Scientist: The starting design is a 64-residue minibinder against a YbaB/EbfC family nucleoid-associated protein from a Patescibacteria bacterium. How does it sit?

Target: MLGKLKDMAAMRKQANDMKKTLAEEKVTGEAYHGKVRITMNGNQEIEDIDIDVEVLSAENKDTLEQEIKNAFQNATKEIQKVMARKIQSGELSLPF

Starting binder: SEAARRYRIRVRIFKLPLQIINLVERVFDLMEAGKPEDKALIGRLVDEIMKLRGEYRAAIRLLE

The predicted pose of the binder on its target:
């Protein structure tokens, strides 16, 4: 039990360091011909949503909602691809 | 296929660190709460963390 507690303390530090490292990796997913842009980090957190004002209208509501979903899906695919590639290549080293 | 196998391994390399982080945070939340009835659960979660860490390291070796 005591040895597991020492491992857990090291593991807590490693998890915190890893969260910081993952948060520094970012991608942008786009939709609506580039008029909807979502920035997502390696922890899969959304850091920014940027929507061109020209598409902000009542008439565009349903289309914009779908394009936001599309941008989110694109960001999710891209962060997974980029992160897995960087981990495999050694460009990004995680403390595990 | 080999391409499909490598894709699944890459997905695991991305997801395993996130799973480990979540479990570590949960263990420390339970330890802070200090309920005696959670002792067995904490032990099982620690064992799962160790298992996932081994799987992460193995997944990286499979793509080298």
């Amino acid at each position: 039990m005591l040895g597991k507690l020492k491992d857990m303390a090291a593991m807590r530090k490693q998890a915190n360091d890893m969260k910081k490292t993952l948060a520094e990796e970012k991608v942008t997913g786009e939709a609506y011909h580039g008029k909807v842009r979502i920035t997502m980090n390696g922890n899969q957190e959304i850091e920014d949503i940027d929507i061109d004002v020209e598409v902000l209208s009542a008439e565009n509501k349903d289309t914009l909602e779908q394009e936001i979903k599309n941008a989110f899906q694109n960001a999710t695919k891209e962060i997974q691809k980029v992160m897995a590639r960087k981990i495999q290549s050694g460009e990004l080293s995680l403390p595990f | 296929s080999e391409a499909a196998r490598r894709y699944r391994i890459r997905v695991r390399i991305f997801k395993l660190p996130l799973q480990i982080i979540n479990l570590v945070e949960r263990v420390f939340d339970l330890m802070e709460a200090g309920k005696p009835e959670d002792k067995a659960l904490i032990g099982r979660l620690v064992d799962e963390i160790m298992k996932l860490r081994g799987e992460y390291r193995a997944a990286i070796r499979l793509l080298e």

Colleague: It uses two helices. The first runs from target Gln80 and Ala84, past Gln44, to the N-terminal helix around Met8. The second meets that same helix and the tail ending in Phe96. All structures here are computed, and each effect on binding is a judgment from a modelled interface, with nothing measured.

Scientist: What does Phe14→Tyr do in the binder's first helix?

Colleague: It ranks far better and becomes the template. Phe14 lay against target Gln44, Ile79, Gln80 and Met83. Tyrosine keeps the latter two, reaches Leu22 and Gly42, and hydrogen-bonds to the Gly42 backbone. Its hydroxyl probably anchors the ring.

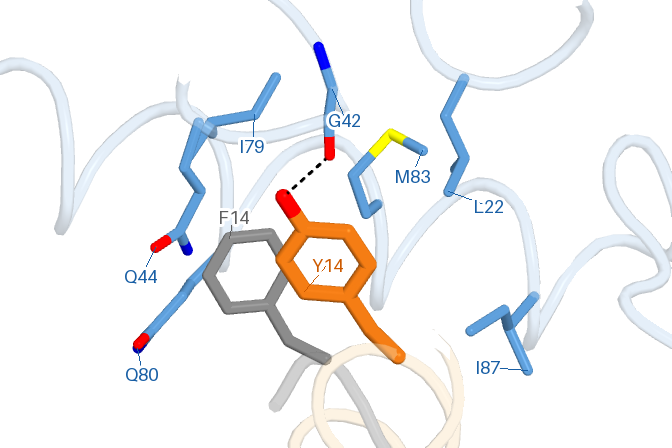
Phe14→Tyr near target Gly42, Gln80 and Met83, with the old side chain gray, the new one orange and target residues blue. Here and below, any dashes link polar atoms that lie close in one sampled model; some don't hold up in repeat predictions, and the text doesn't count them.

Scientist: And the same swap further along, Phe28→Tyr?

Colleague: It ranks about level, so the template stays. Both rings rest on target Met8 and Arg12, and a new hydrogen bond to the Met8 backbone brings no apparent gain.

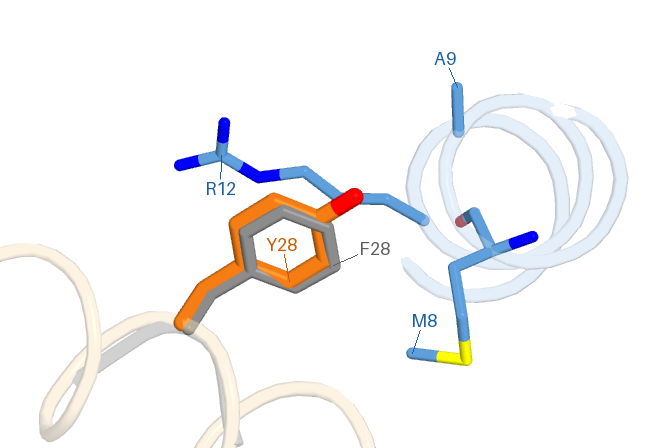
Phe28→Tyr beside target Met8, Ala9 and Arg12.

Scientist: What about Phe28→Trp?

Colleague: Predicted affinity is essentially unchanged. The larger ring keeps target Arg12 but leaves Met8, suggesting some latitude among aromatics here.

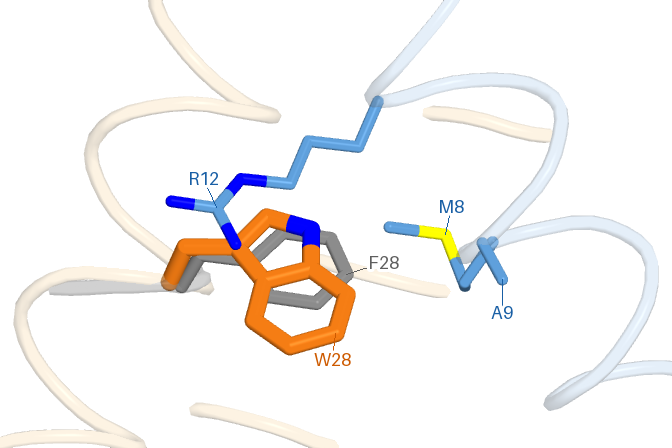
Phe28→Trp beside target Met8, Ala9 and Arg12.

Scientist: In the second helix, Met50→Ile + Arg53→Leu?

Colleague: That variant comes out far behind in the prediction. Position 50 loses target Met8 and finds no stable partner. Leu53 keeps Phe96 but gives up Met11 and arginine's salt bridge to Asp7. Either edit could be responsible.

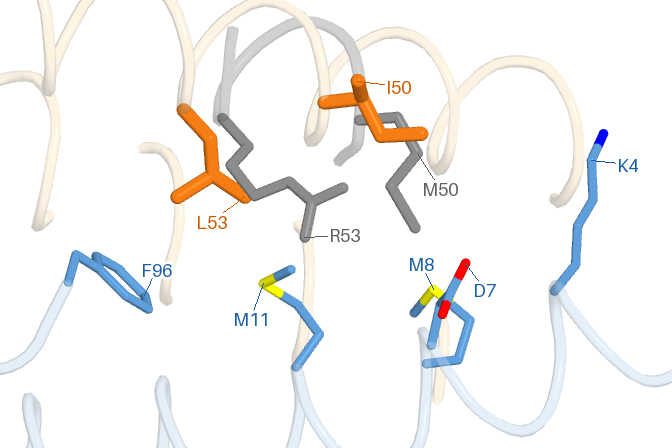
Met50→Ile + Arg53→Leu with target Asp7, Met8, Met11 and Phe96.

Scientist: How does Phe28→Tyr + Met50→Phe fare?

Colleague: It ties with the template in silico. Tyr28 behaves as before, while Phe50 keeps target Met8 and adds Lys4 and Asp7. Binder Glu32 loses its salt bridge to target Arg12, which may offset any benefit.

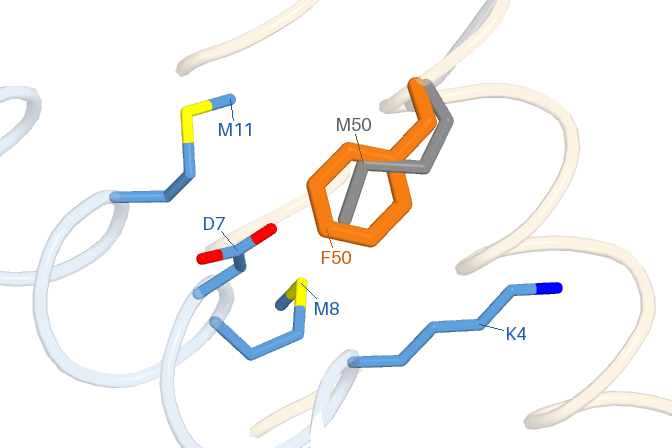
Met50→Phe with target Lys4, Asp7, Met8 and Met11.

Scientist: And Phe28→Ile + Met50→Tyr?

Colleague: Predicted affinity is much lower. Both positions leave target Met8: Ile28 touches only Arg12, and Tyr50 lies on Met11. Uncovering that hydrophobic side chain from both directions may be costly, but the edits can't be separated.

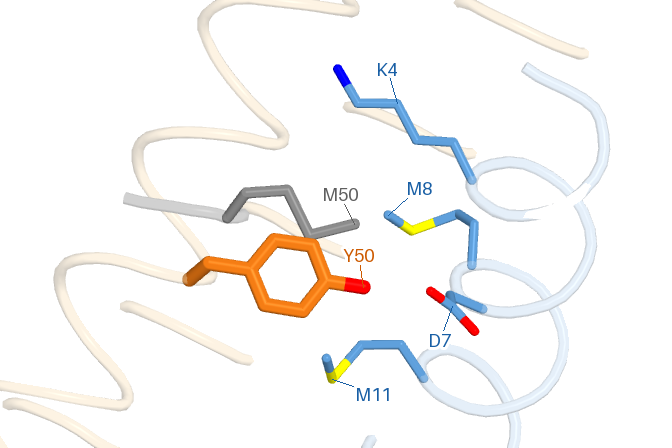
Met50→Tyr with target Lys4, Asp7, Met8 and Met11.

Scientist: What happens with Tyr7→Glu + Phe28→Gly?

Colleague: It ranks worse. In the template, Tyr7 leans on target Lys81 and Ala84, whereas glutamate makes no lasting contact. Gly28 trades ring packing on Met8 and Arg12 for a backbone hydrogen bond to Arg12. Losing either ring could matter, and glycine also tends to destabilize helices.

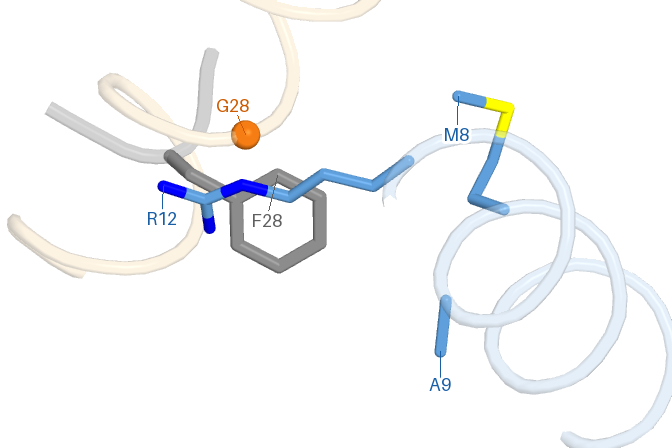
Phe28→Gly beside target Met8, Ala9 and Arg12.

Scientist: What does Tyr14→Ile give?

Colleague: It underperforms badly in silico. Isoleucine touches target Gln80 and Ala84, losing Leu22, Met83 and the Gly42 hydrogen bond. Hydrophobicity alone seems insufficient without tyrosine's reach and hydroxyl.

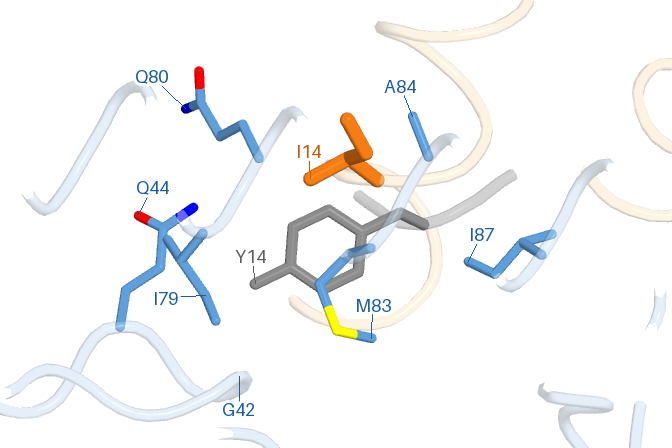
Tyr14→Ile near target Gly42, Gln80, Met83 and Ala84.

Scientist: And Leu18→Ile + Arg57→Lys?

Colleague: The ranking hardly moves. Ile18 sits on target Asn43 and Gln44 as leucine did. Lys57 only grazes Phe96, so arginine's hydrogen bond to that backbone looks dispensable.

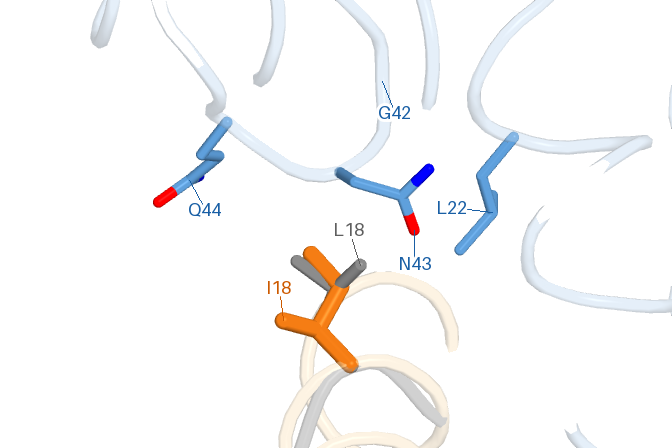
Leu18→Ile near target Asn43 and Gln44.

Scientist: How about Phe28→Tyr + Ile49→Thr?

Colleague: This pair comes out ahead in the prediction and becomes the template. Tyr28 keeps target Met8 and Arg12 and hydrogen-bonds to the Ala9 backbone. The smaller Thr49 retains isoleucine's partners, Met8 and Met11, and binder Tyr56 gains a bond to the target's Pro95 backbone. Tyr28 alone was neutral, which points to Thr49 or the combination.

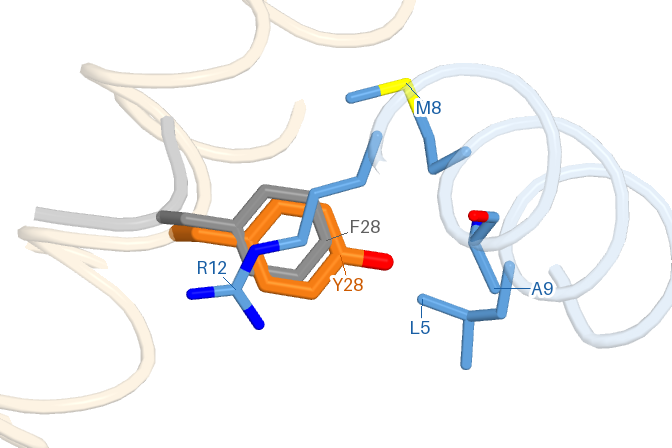
Phe28→Tyr with target Leu5, Met8, Ala9 and Arg12.

Scientist: From there, Thr49→Val + Arg53→Gln?

Colleague: Predicted affinity is lower. Valine preserves the contacts with target Met8 and Met11, while Gln53 keeps Met11 but loses Phe96 and the Asp7 salt bridge. I suspect the missing arginine, though threonine's hydroxyl goes too.

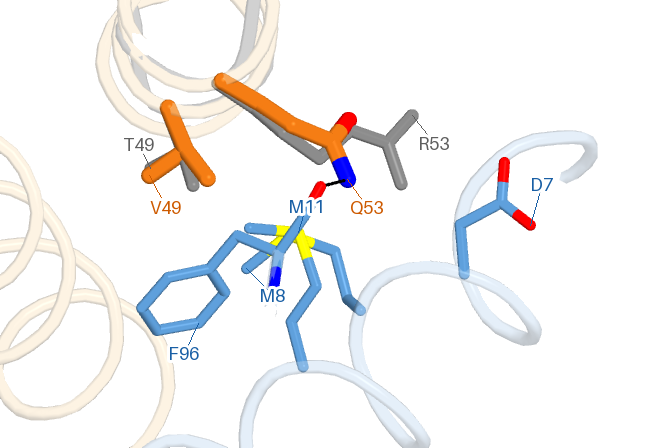
Thr49→Val + Arg53→Gln with target Asp7, Met8, Met11 and Phe96.

Scientist: What comes of Met50→Lys?

Colleague: It ranks far worse. Lysine forms a salt bridge with target Asp7 but abandons methionine's packing on Met8 and Met11. A charge probably fits poorly beside that hydrophobic patch.

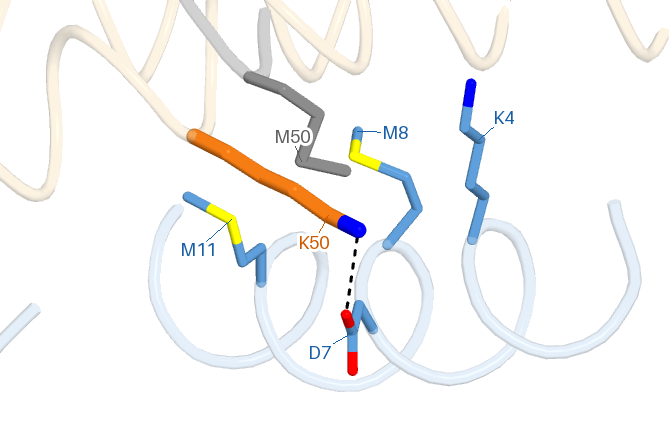
Met50→Lys with target Asp7, Met8 and Met11.

Scientist: And Arg10→Glu + Glu25→Ile?

Colleague: The variant falls behind in the prediction. Glu10 hydrogen-bonds to target Gln80 and Gln88 but loses arginine's packing on Ala84 and Ile87. Ile25 still touches Lys19 but cannot form the salt bridge. Both losses may contribute.

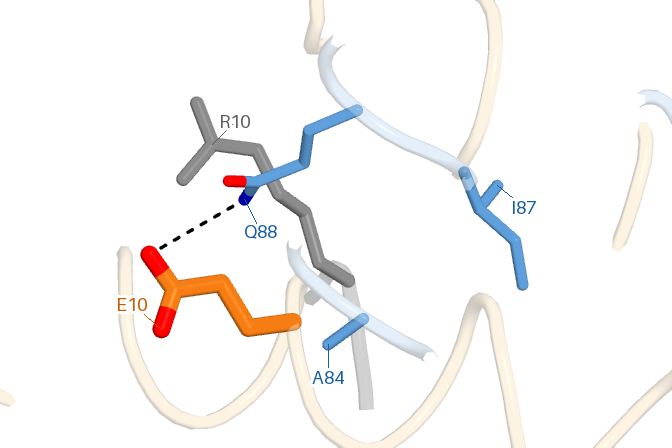
Arg10→Glu near target Ala84, Ile87 and Gln88.

Scientist: What about Tyr7→Glu + Met31→Phe?

Colleague: It underperforms by a wide margin in silico. Glu7 again loses target Lys81 and Ala84, and position 31 has no consistent target contact before or after. That implicates Tyr7, although Phe31 could disturb the binder itself.

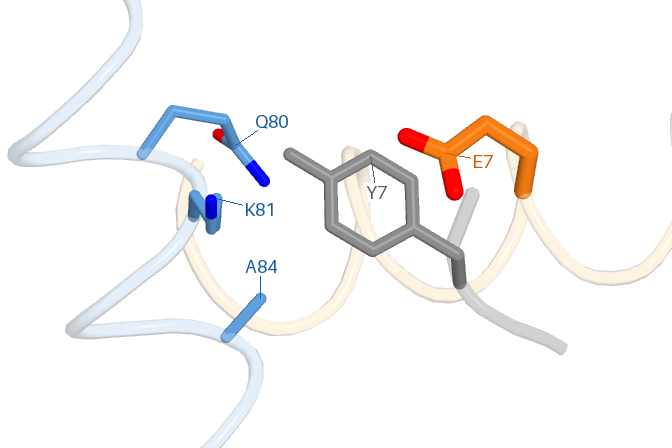
Tyr7→Glu near target Gln80, Lys81 and Ala84.

Scientist: How does Thr49→Phe compare?

Colleague: Predicted affinity drops sharply. Phenylalanine keeps target Met11 but swaps Met8 for Phe96, and the binder shifts its position on the target. The ring is probably too bulky for the original arrangement.

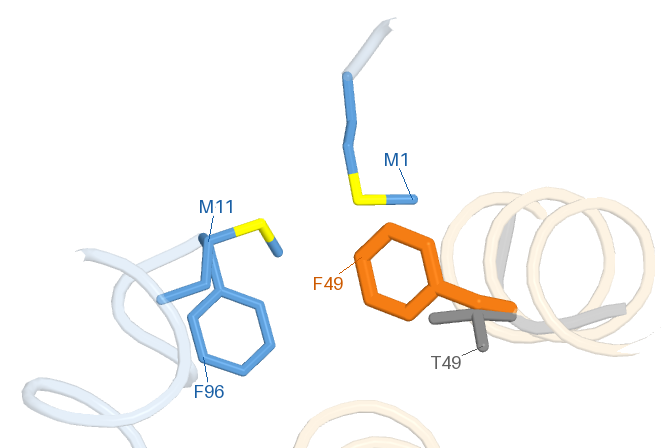
Thr49→Phe near target Met11 and Phe96, with the old binder laid onto the new pose.

Scientist: And Pro17→Leu + Leu18→Met?

Colleague: That outperforms the template in silico and replaces it. Proline touched only target Phe96, and leucine adds Pro95 and the target's Met18. The binder's new Met18 keeps Gln44 and adds Asn43. Fuller packing and removal of a proline from the helix may both help, but neither edit is isolated.

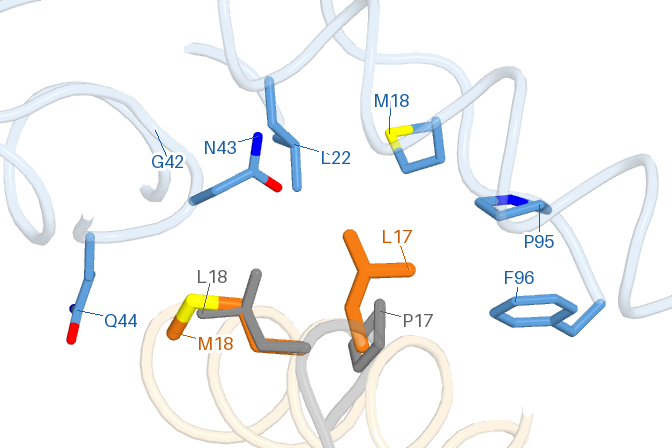
Pro17→Leu + Leu18→Met with target Met18, Asn43, Gln44, Pro95 and Phe96.

Scientist: What does Met50→Leu do?

Colleague: It ranks about the same. Leucine keeps target Lys4 while losing Asp7, Met8 and Met11, so the contacts don't explain the result. Lysine's penalty may owe more to charge than to lost packing.

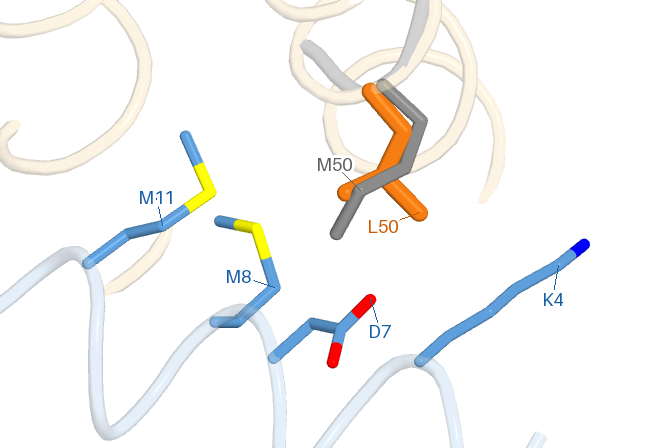
Met50→Leu with target Lys4, Asp7, Met8 and Met11.

Scientist: How about Val11→Ile + Leu17→Met?

Colleague: They come out even in the prediction. Ile11 adds target Ala84 to Gln80, while Met17 keeps target Met18 and Pro95 but loses Phe96. The edits may be individually neutral or cancel out.

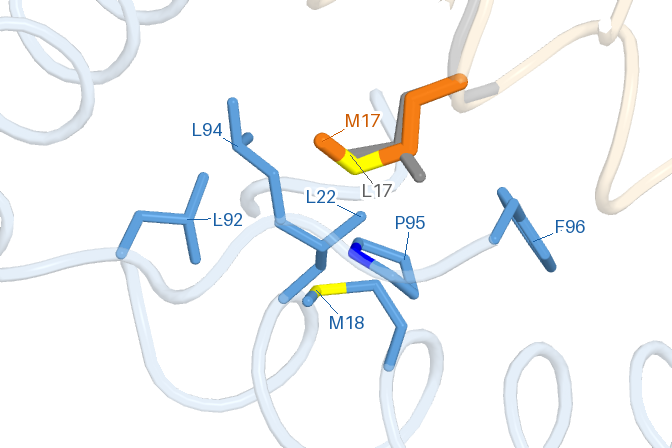
Leu17→Met near target Met18, Pro95 and Phe96.

Scientist: And Ile13→Leu?

Colleague: Predicted affinity holds steady. Leucine stays on target Ile87 and lets go of Leu94, apparently at little cost.

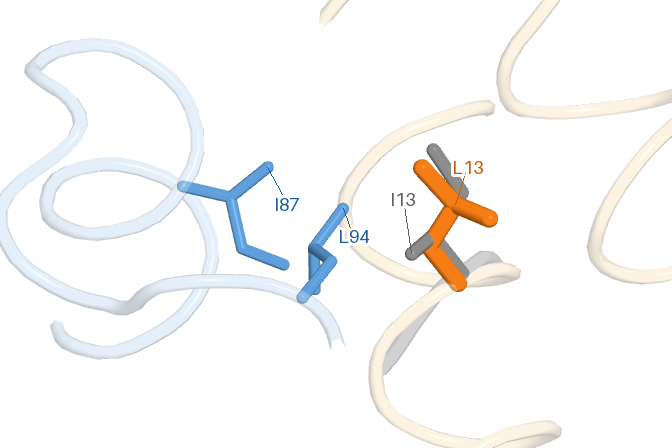
Ile13→Leu near target Ile87 and Leu94.

Scientist: Which design is best overall?

Colleague: The template carrying Phe14→Tyr + Pro17→Leu + Leu18→Met + Phe28→Tyr + Ile49→Thr. It ranks far better than the start, and its interface is predicted with confidence.

Final binder: SEAARRYRIRVRIYKLLMQIINLVERVYDLMEAGKPEDKALIGRLVDETMKLRGEYRAAIRLLE

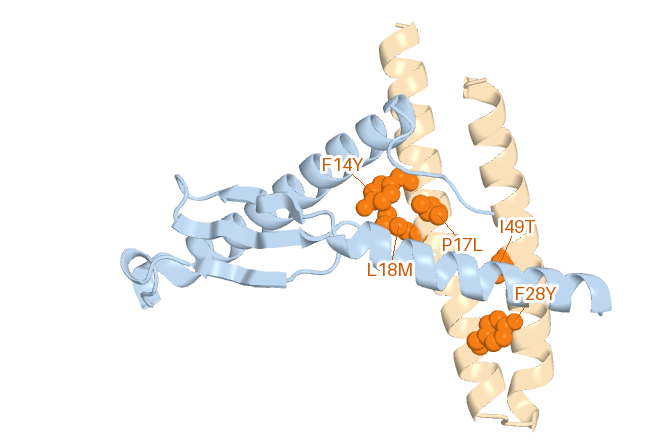
The whole final complex, with the target pale blue, the binder pale orange and side chains that differ from the start as orange spheres.

Scientist: So what does this target want from a binder?

Colleague: Most clearly, the predictions favor tyrosine at binder position 14, packing on target Gln80 and Met83 and bonding to the Gly42 backbone. They also favor leucine or methionine at 17, paired with methionine at 18, against the target's Met18, tail and Asn43–Gln44 loop. Around target Met8, Met11 and Arg12, they favor an aromatic at 28, a small threonine at 49, and methionine, leucine or phenylalanine at 50.

On evidence from paired edits only, keep binder Tyr7 and Arg10 on target Ala84, Glu25 by target Lys19, and Arg53 by target Asp7. Avoid isoleucine at 14, a bulky ring at 49 and lysine at 50. An added hydrogen bond or salt bridge does not by itself raise predicted affinity, especially when it displaces packing.